The starting design is a 74-residue helical minibinder against an anti-sigma factor antagonist from Streptomyces. All structures and binding effects here are computed, and none has been measured.

Target sequence: MPSPRTRTSRHSAADTYQMSGVTVVELHGDIDVLTAPVVRAHLHDVTAYTGCVLLVDLRPVTFFDCSGLAVLVDAHQRTAAVGGCLAVVCDNALILDLMSWTQTRTLIQPTATLDQALAWLHPSAPSLQAG

Starting binder: MEEHLKKSIKRLLRNMPELKEWLKEQLKEKGKVSVEELGEELEKIEPGEYARLYAEQFKQMKDGIKAEEFLEDN

Computed backbone of the complex, before any changes:
Amino acid sequence: MPSPRTRTSRHSAADTYQMSGVTVVELHGDIDVLTAPVVRAHLHDVTAYTGCVLLVDLRPVTFFDCSGLAVLVDAHQRTAAVGGCLAVVCDNALILDLMSWTQTRTLIQPTATLDQALAWLHPSAPSLQAG
Amino acid sequence: MEEHLKKSIKRLLRNMPELKEWLKEQLKEKGKVSVEELGEELEKIEPGEYARLYAEQFKQMKDGIKAEEFLEDN
Repeated sequence: MPSPRTRTSRHSAADTYQMSGVTVVELHGDIDVLTAPVVRAHLHDVTAYTGCVLLVDLRPVTFFDCSGLAVLVDAHQRTAAVGGCLAVVCDNALILDLMSWTQTRTLIQPTATLDQALAWLHPSAPSLQAG
Repeated sequence: MEEHLKKSIKRLLRNMPELKEWLKEQLKEKGKVSVEELGEELEKIEPGEYARLYAEQFKQMKDGIKAEEFLEDN
């Protein structure tokens, strides 16, 4: 019989927050065959409504392979299916090469910075620079 | 890059024992496995975009799959 749960520390591959109507999912650590299912489940949760606007930031990731890429392709398809959109921030040459080799770079259209991704999602939006 | 690709394959095999056992049998019989053969087998086990992405990644390994690199650290 489970007792009431005290909040436990879980090693999460993702931190999520809201910014100007955009759901930002910041991935960190290793995104591989073991951790990708956790990320996929989380992205399913945040794309469960019509018109969701999702930004996935890959910059804090330390390892990324095709398991992680499959999650991004799935997220793109899910956001499109509900009339939303997906932006991806990535400046890692190895991850960008992986996208190119797998012919997913044109689908994902990653940007090098968060500001570039936000501008893509909000073409007329002012800068979100901290002030 | 080649080291990253090898790490990715090792992680995949540790989590996909059907593929790992198939690979063991092929290496025992033929001494090597082409990247195309590995991709085709993954497609049978896990069809769709997942297998396609890995198959493209496998193509970056010019020398194919050798047992001593992937099976000895069980």

The binder sits on the target mainly through helices 1 and 4. On helix 1, His4 and Lys7 lie against target Phe63, Ser8 hydrogen-bonds to target Asp65, and Arg11 forms salt bridges with target Asp30 and Asp32. On helix 4, Leu53 nestles among target Cys66, Leu69, Ala70 and Thr102, while Tyr50 and Tyr54 hydrogen-bond to target Ser67. Binder Met1 and Gln60 rest on target Trp101.

## Variant 1

At first pass, Leu12→Tyr/Glu49→Asp/Glu56→Asp is predicted to hurt binding badly. Tyr12 on helix 1 presses on target Val33, which leucine only grazes. On helix 4, Asp49 stays peripheral and Asp56 still meets target Thr102. Binder Tyr54 loses its hydrogen bond to the backbone of target Ser67, which may contribute, but no single edit can be blamed. The starting design stays.

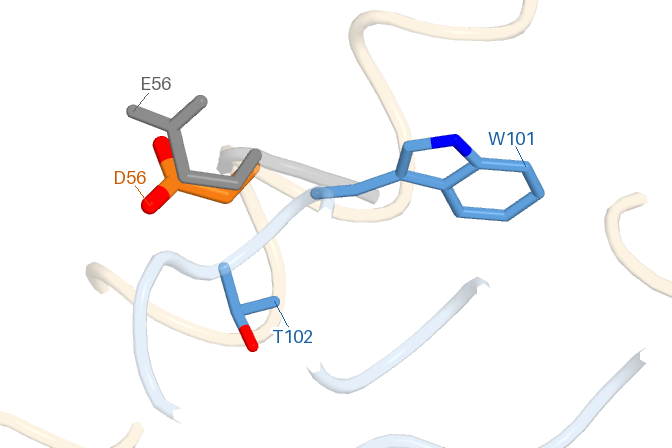
Binder Glu56→Asp beside target Trp101 and Thr102, with the old side chain gray, the new one orange and target residues blue. Dashes in these pictures mark polar contacts in a single prediction; the text counts only contacts that most of the models share.

## Variant 2

The Lys7→Glu/Asn15→Glu/Glu56→Ala variant is predicted to bind better than the start. Glu15 on helix 1 keeps asparagine's contact with target Val33 and also reaches Leu34. Glu7 still lies on target Phe63, and Ala56 on target Thr102. The longer side chain at 15 plausibly helps by covering more hydrophobic surface, though its effect isn't isolated. All three edits carry forward.

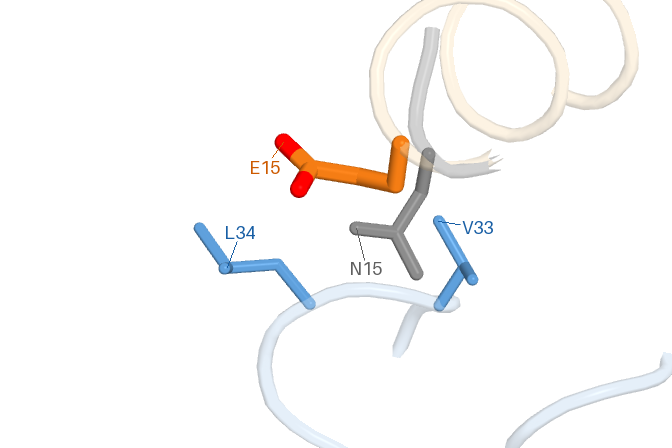
Binder Asn15→Glu beside target Val33 and Leu34.

## Variant 3

Prediction places Tyr54→His/Gln60→Lys/Lys66→Ser far below the best design so far. In that design, binder Tyr54 hydrogen-bonds to target Asp65 and to both the side chain and backbone of Ser67. Of these, histidine keeps only the Ser67 side-chain bond. Lys60 stays on target Trp101, and binder loop position 66 has no steady contact either way. The thinner hydrogen-bond network is one possible cause.

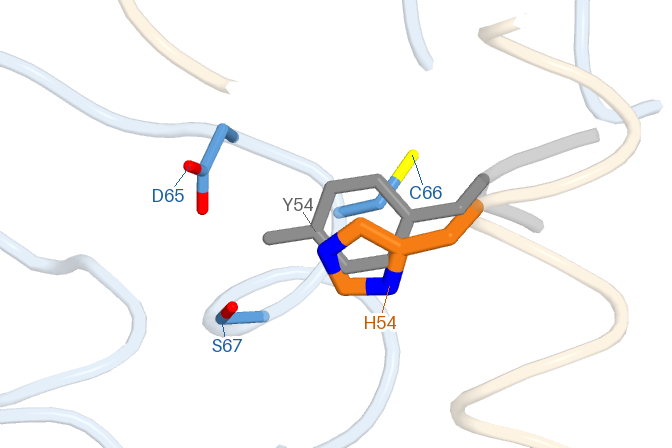
Binder Tyr54→His with target Asp65, Cys66 and Ser67.

## Variant 4

Leu12→Gln/Glu15→Asp/Arg52→His looks very damaging to predicted binding. Gln12 puts a polar amide against hydrophobic target Val33, and the shorter Asp15 no longer reaches target Leu34. Binder position 52 has no steady contact before or after. Binder Tyr54 also loses both bonds to target Ser67, and binder Glu49 comes near the like-charged target Asp74, so the cost may be spread over both helices.

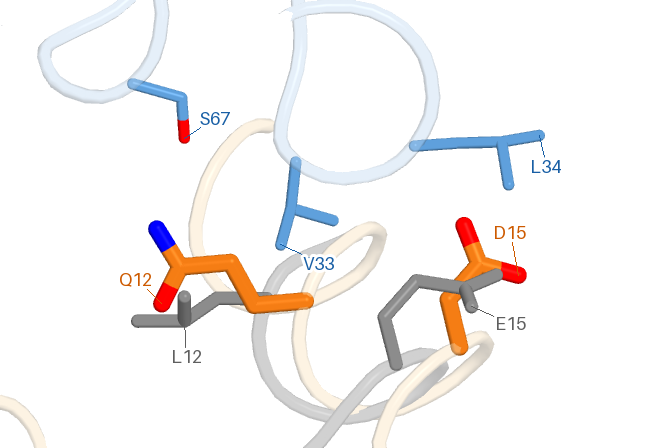
Binder Glu15→Asp and Leu12→Gln with target Val33, Leu34 and Ser67.

## Variant 5

The Leu5→Met/Glu7→Pro/Arg11→Asn variant is expected to bind far worse. Met5 keeps leucine's contact with target Trp101, but Pro7 leaves target Phe63, and the short, neutral Asn11 gives up the salt bridges to target Asp30 and Asp32. Lost charge pairing is a likely cost, and proline, which lacks a backbone NH, may also distort helix 1.

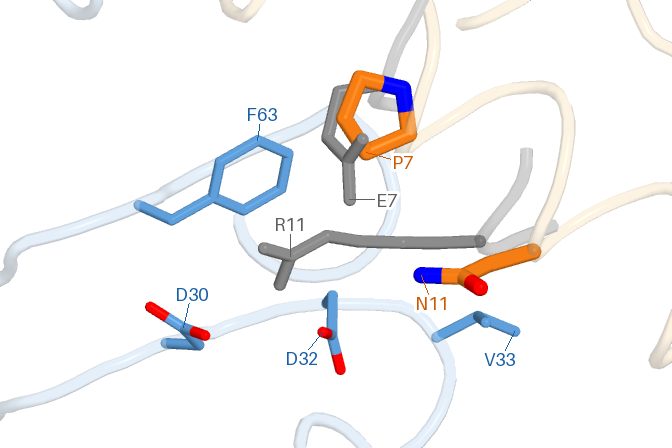
Binder Arg11→Asn and Glu7→Pro with target Asp30, Asp32, Val33 and Phe63.

## Variant 6

Modelling puts Tyr50→Ala/Gln57→Ala/Gln60→Lys above the best design so far. The two alanines on helix 4 only brush the target, giving up hydrogen bonds to its Ser67 and its Cys66 backbone. Lys60 stays on target Trp101. Meanwhile, binder Met1 gains contact with target Leu98, and binder Glu49 with target Ala70.

Smaller side chains may let the helix settle more comfortably, and alanine favors helices, but the contacts don't fully explain the gain. These edits carry forward alongside those of variant 2.

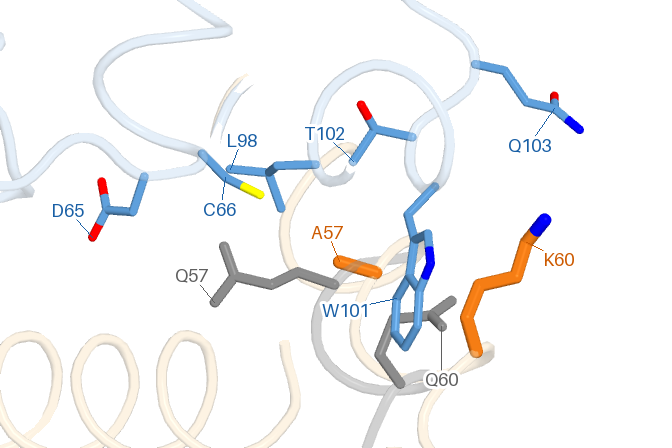
Binder Gln57→Ala and Gln60→Lys near target Cys66, Leu98, Trp101 and Thr102.

## Variant 7

Met16→Ile/Leu38→Val/Tyr54→His seems roughly neutral for predicted binding. Ile16, in a loop, firms up a glancing contact with target Val33, while position 38 on helix 3 stays off the interface. His54 loses the hydrogen bond to target Asp65 but this time keeps both to target Ser67, which may be why it is tolerated here. The edits are not kept.

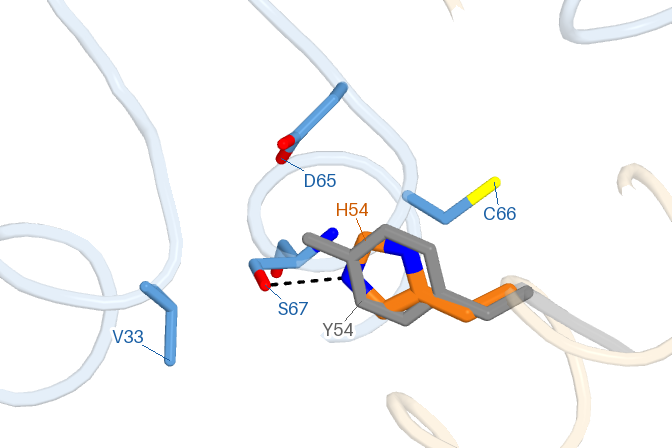
Binder Tyr54→His with target Val33, Asp65, Cys66 and Ser67.

## Variant 8

The Val35→Ala/Glu43→Leu/Met61→Tyr variant is computed to bind about as well as the best design so far. Positions 35 and 43 on helix 3 make no steady target contact, and binder loop residue 61 only skims target Trp101 as either methionine or tyrosine. The interface is essentially unchanged, and nothing carries forward.

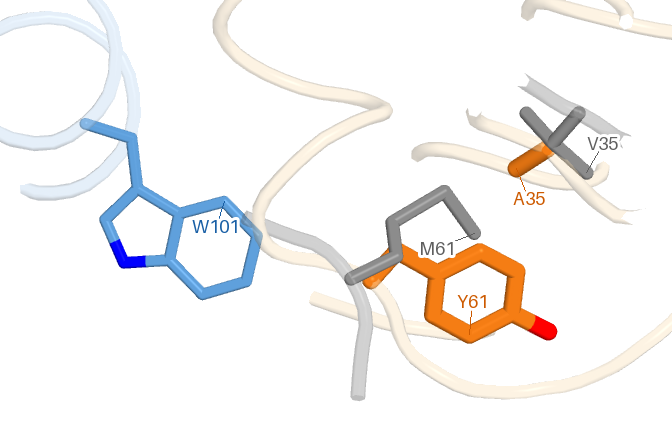
Binder Met61→Tyr and Val35→Ala, shown with target Trp101.

## Variant 9

In the predictions, Leu12→Ile/Tyr54→Thr/Lys60→Leu lands far below the best design so far. Ile12 and Leu60 retain the contacts with target Val33 and Trp101, respectively. Thr54 loses all of tyrosine's hydrogen bonds to target Asp65 and Ser67 and hardly reaches Cys66. That is the likeliest cause: threonine has a hydroxyl too, but on a much shorter side chain.

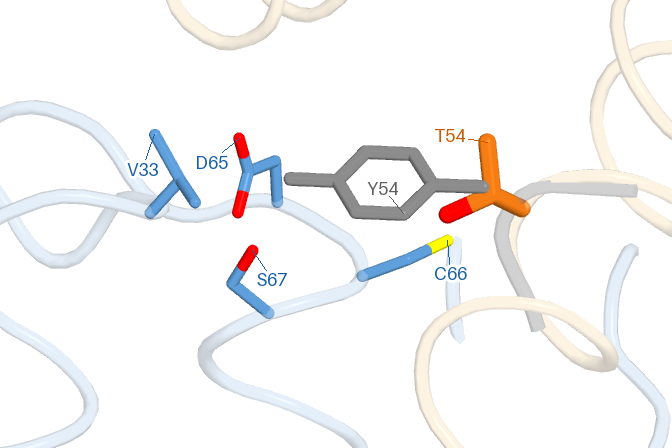
Binder Tyr54→Thr with target Val33, Asp65, Cys66 and Ser67.

## Variant 10

Val35→Ala/Tyr54→His/Asn74→Gln appears to leave modelled binding about where it is. Binder positions 35 and 74 are off the interface, making this the cleanest look at His54. Its ring again lies on target Asp65 and Cys66 and keeps both Ser67 bonds, suggesting that tyrosine's hydrogen bond to Asp65 is dispensable. The best design so far stands.

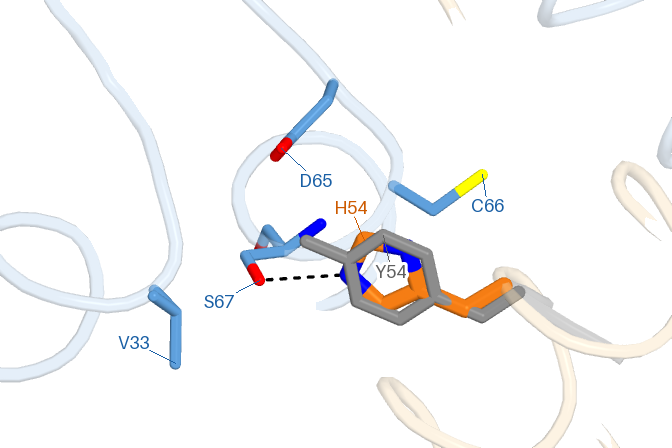
Binder Tyr54→His alongside target Val33, Asp65, Cys66 and Ser67.

## Variant 11

The Met1→Arg/Leu53→Val/Ala57→Leu variant is predicted to bind much more weakly. At the binder's N-terminus, methionine covers target Leu94, Asp97, Leu98 and Trp101, whereas arginine keeps only Leu94, perhaps because a charge suits this largely hydrophobic patch poorly. Val53 retains leucine's partners, although valine is less favorable in helices. Leu57 adds bulk against target Cys66, and binder Tyr54 no longer rests on target Asp65. Any of the three edits could contribute.

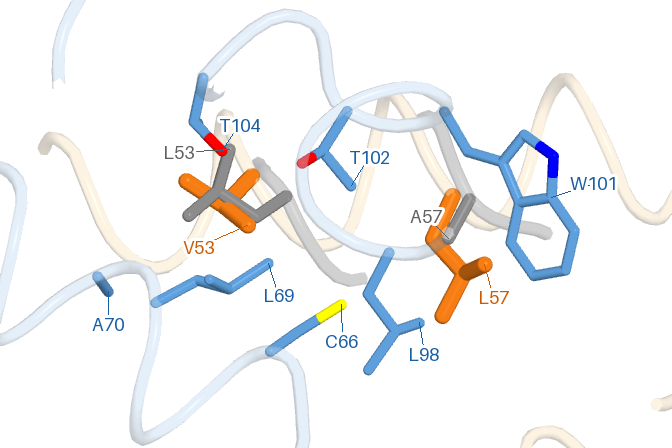
Binder Leu53→Val and Ala57→Leu among target Cys66, Leu69, Ala70, Leu98 and Thr102.

## Variant 12

Computed binding for Arg11→Asn/Ala56→Tyr/Lys60→Ile falls far below the best design so far. Asn11 again forfeits the salt bridges to target Asp30 and Asp32. Tyr56 moves onto target Thr102 as binder Leu53 loses it, and Ile60 stays on target Trp101. The missing arginine is the leading suspect, possibly compounded by crowding on helix 4.

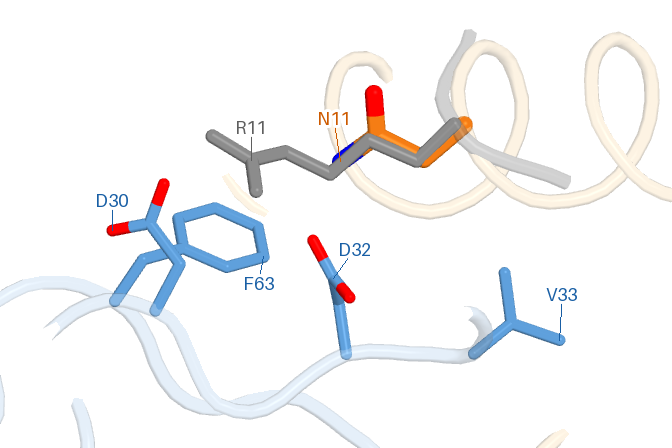
Binder Arg11→Asn with target Asp30, Asp32, Val33 and Phe63.

## Variant 13

Leu5→Ile/Arg11→Ser/Glu49→Trp seems to hurt predicted binding. Trp49 on helix 4 keeps glutamate's contacts with target Ala70 and Val73 and adds packing and a hydrogen bond to Gln77. However, Ser11 cannot form arginine's salt bridges, and Ile5 loosens the contact with target Trp101. Any benefit from tryptophan is apparently outweighed by the losses on helix 1.

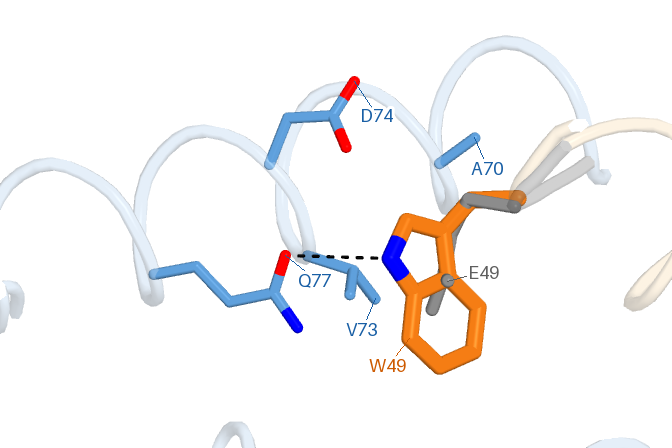
Binder Glu49→Trp with target Ala70, Val73, Asp74 and Gln77.

## Variant 14

The Glu15→Tyr/Leu53→Trp/Tyr54→Arg variant binds far worse in the model. Tyr15 still covers target Val33 and Leu34. Trp53 extends leucine's footprint to target Val73 and Thr104, but binder Glu49 loses target Ala70 and Val73, which hints at crowding. The flexible Arg54 drops the hydrogen bonds to target Asp65 and the Ser67 backbone, and probably fits less snugly than a ring.

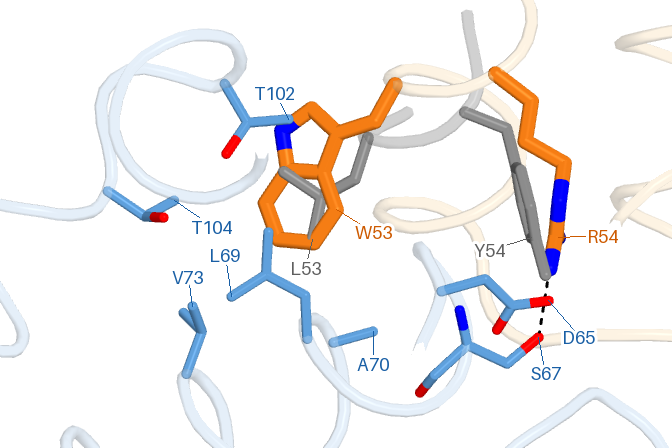
Binder Leu53→Trp and Tyr54→Arg near target Asp65, Ser67, Leu69, Ala70, Val73 and Thr104.

## Variant 15

Prediction ranks Arg11→Met/Glu49→Arg/Lys60→Pro far beneath the best design so far. The variant cannot be placed reliably on the target, so its contacts are unknown. On chemistry alone, methionine cannot replace arginine's charge at target Asp30 and Asp32, and proline could disturb helix 4 where it meets target Trp101.

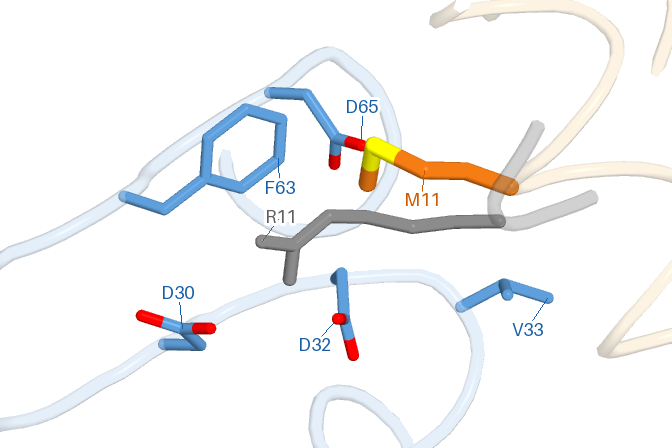
Binder Arg11→Met, laid onto the earlier design's pose, with target Asp30, Asp32, Val33, Phe63 and Asp65.

## Variant 16

Met16→Tyr/Lys60→Leu/Met61→Ala is expected to weaken binding sharply, and again no dependable binding geometry emerges. Before the edits, the two loop methionines only graze target Val33 and Trp101, respectively, while binder Lys60 lies on that tryptophan. Those contacts don't explain so large a drop.

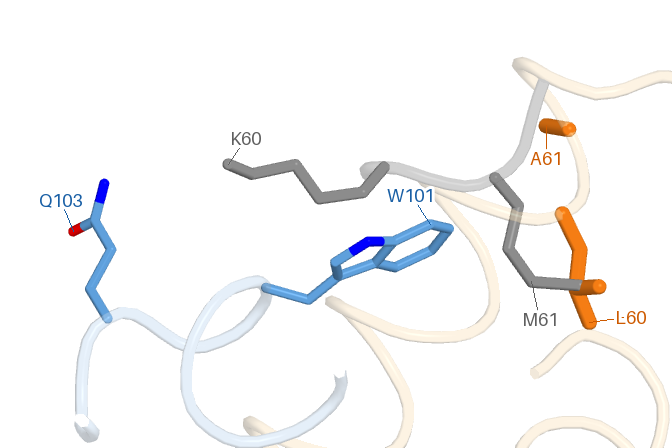
Binder Lys60→Leu and Met61→Ala, laid onto the earlier design's pose, with target Trp101 and Gln103.

## What this target wants

The overall best is variant 6, which carries Lys7→Glu/Asn15→Glu/Tyr50→Ala/Glu56→Ala/Gln57→Ala/Gln60→Lys. It is predicted to bind far better than the start, with a confidently modelled interface.

Final binder: MEEHLKESIKRLLREMPELKEWLKEQLKEKGKVSVEELGEELEKIEPGEAARLYAAAFKKMKDGIKAEEFLEDN

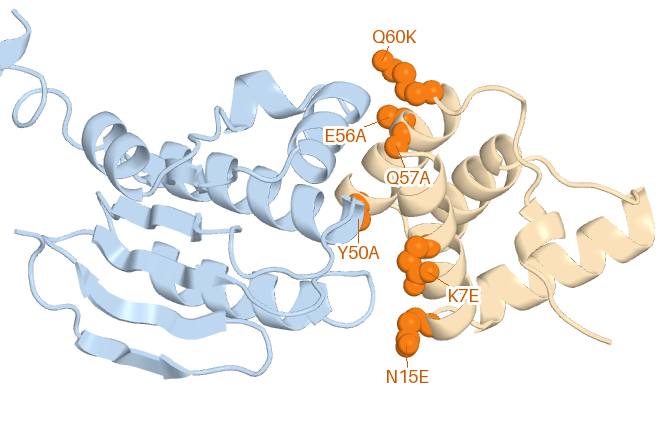
The final complex, with the target pale blue, the binder pale orange and side chains that differ from the start as orange spheres.

On helix 1, the predictions favor arginine at 11, facing target Asp30 and Asp32. Every variant replacing it fares worse, though always with other edits present. Binder His4 and Ser8, never varied, hydrogen-bond to the target's Phe64 backbone and Asp65. Leucine at 12 suits target Val33, and position 15 seems best served by a side chain long enough to reach target Leu34. Binder Met1 and Leu5 provide hydrophobic cover around target Trp101.

On helix 4, they favor leucine at 53 and a hydrogen-bonding ring at 54, against target Asp65 through Ser67. Tyrosine is the safer choice, with histidine about level when both Ser67 bonds survive. Alanines at 50, 56 and 57 and lysine at 60 belong to the favored combination, though none is tested alone.

The predictions argue against neutralizing binder position 11, putting threonine or arginine at 54, adding bulk at 53, 56 or 57, and placing proline in either contact helix. Each warning is an inference from edits made in groups.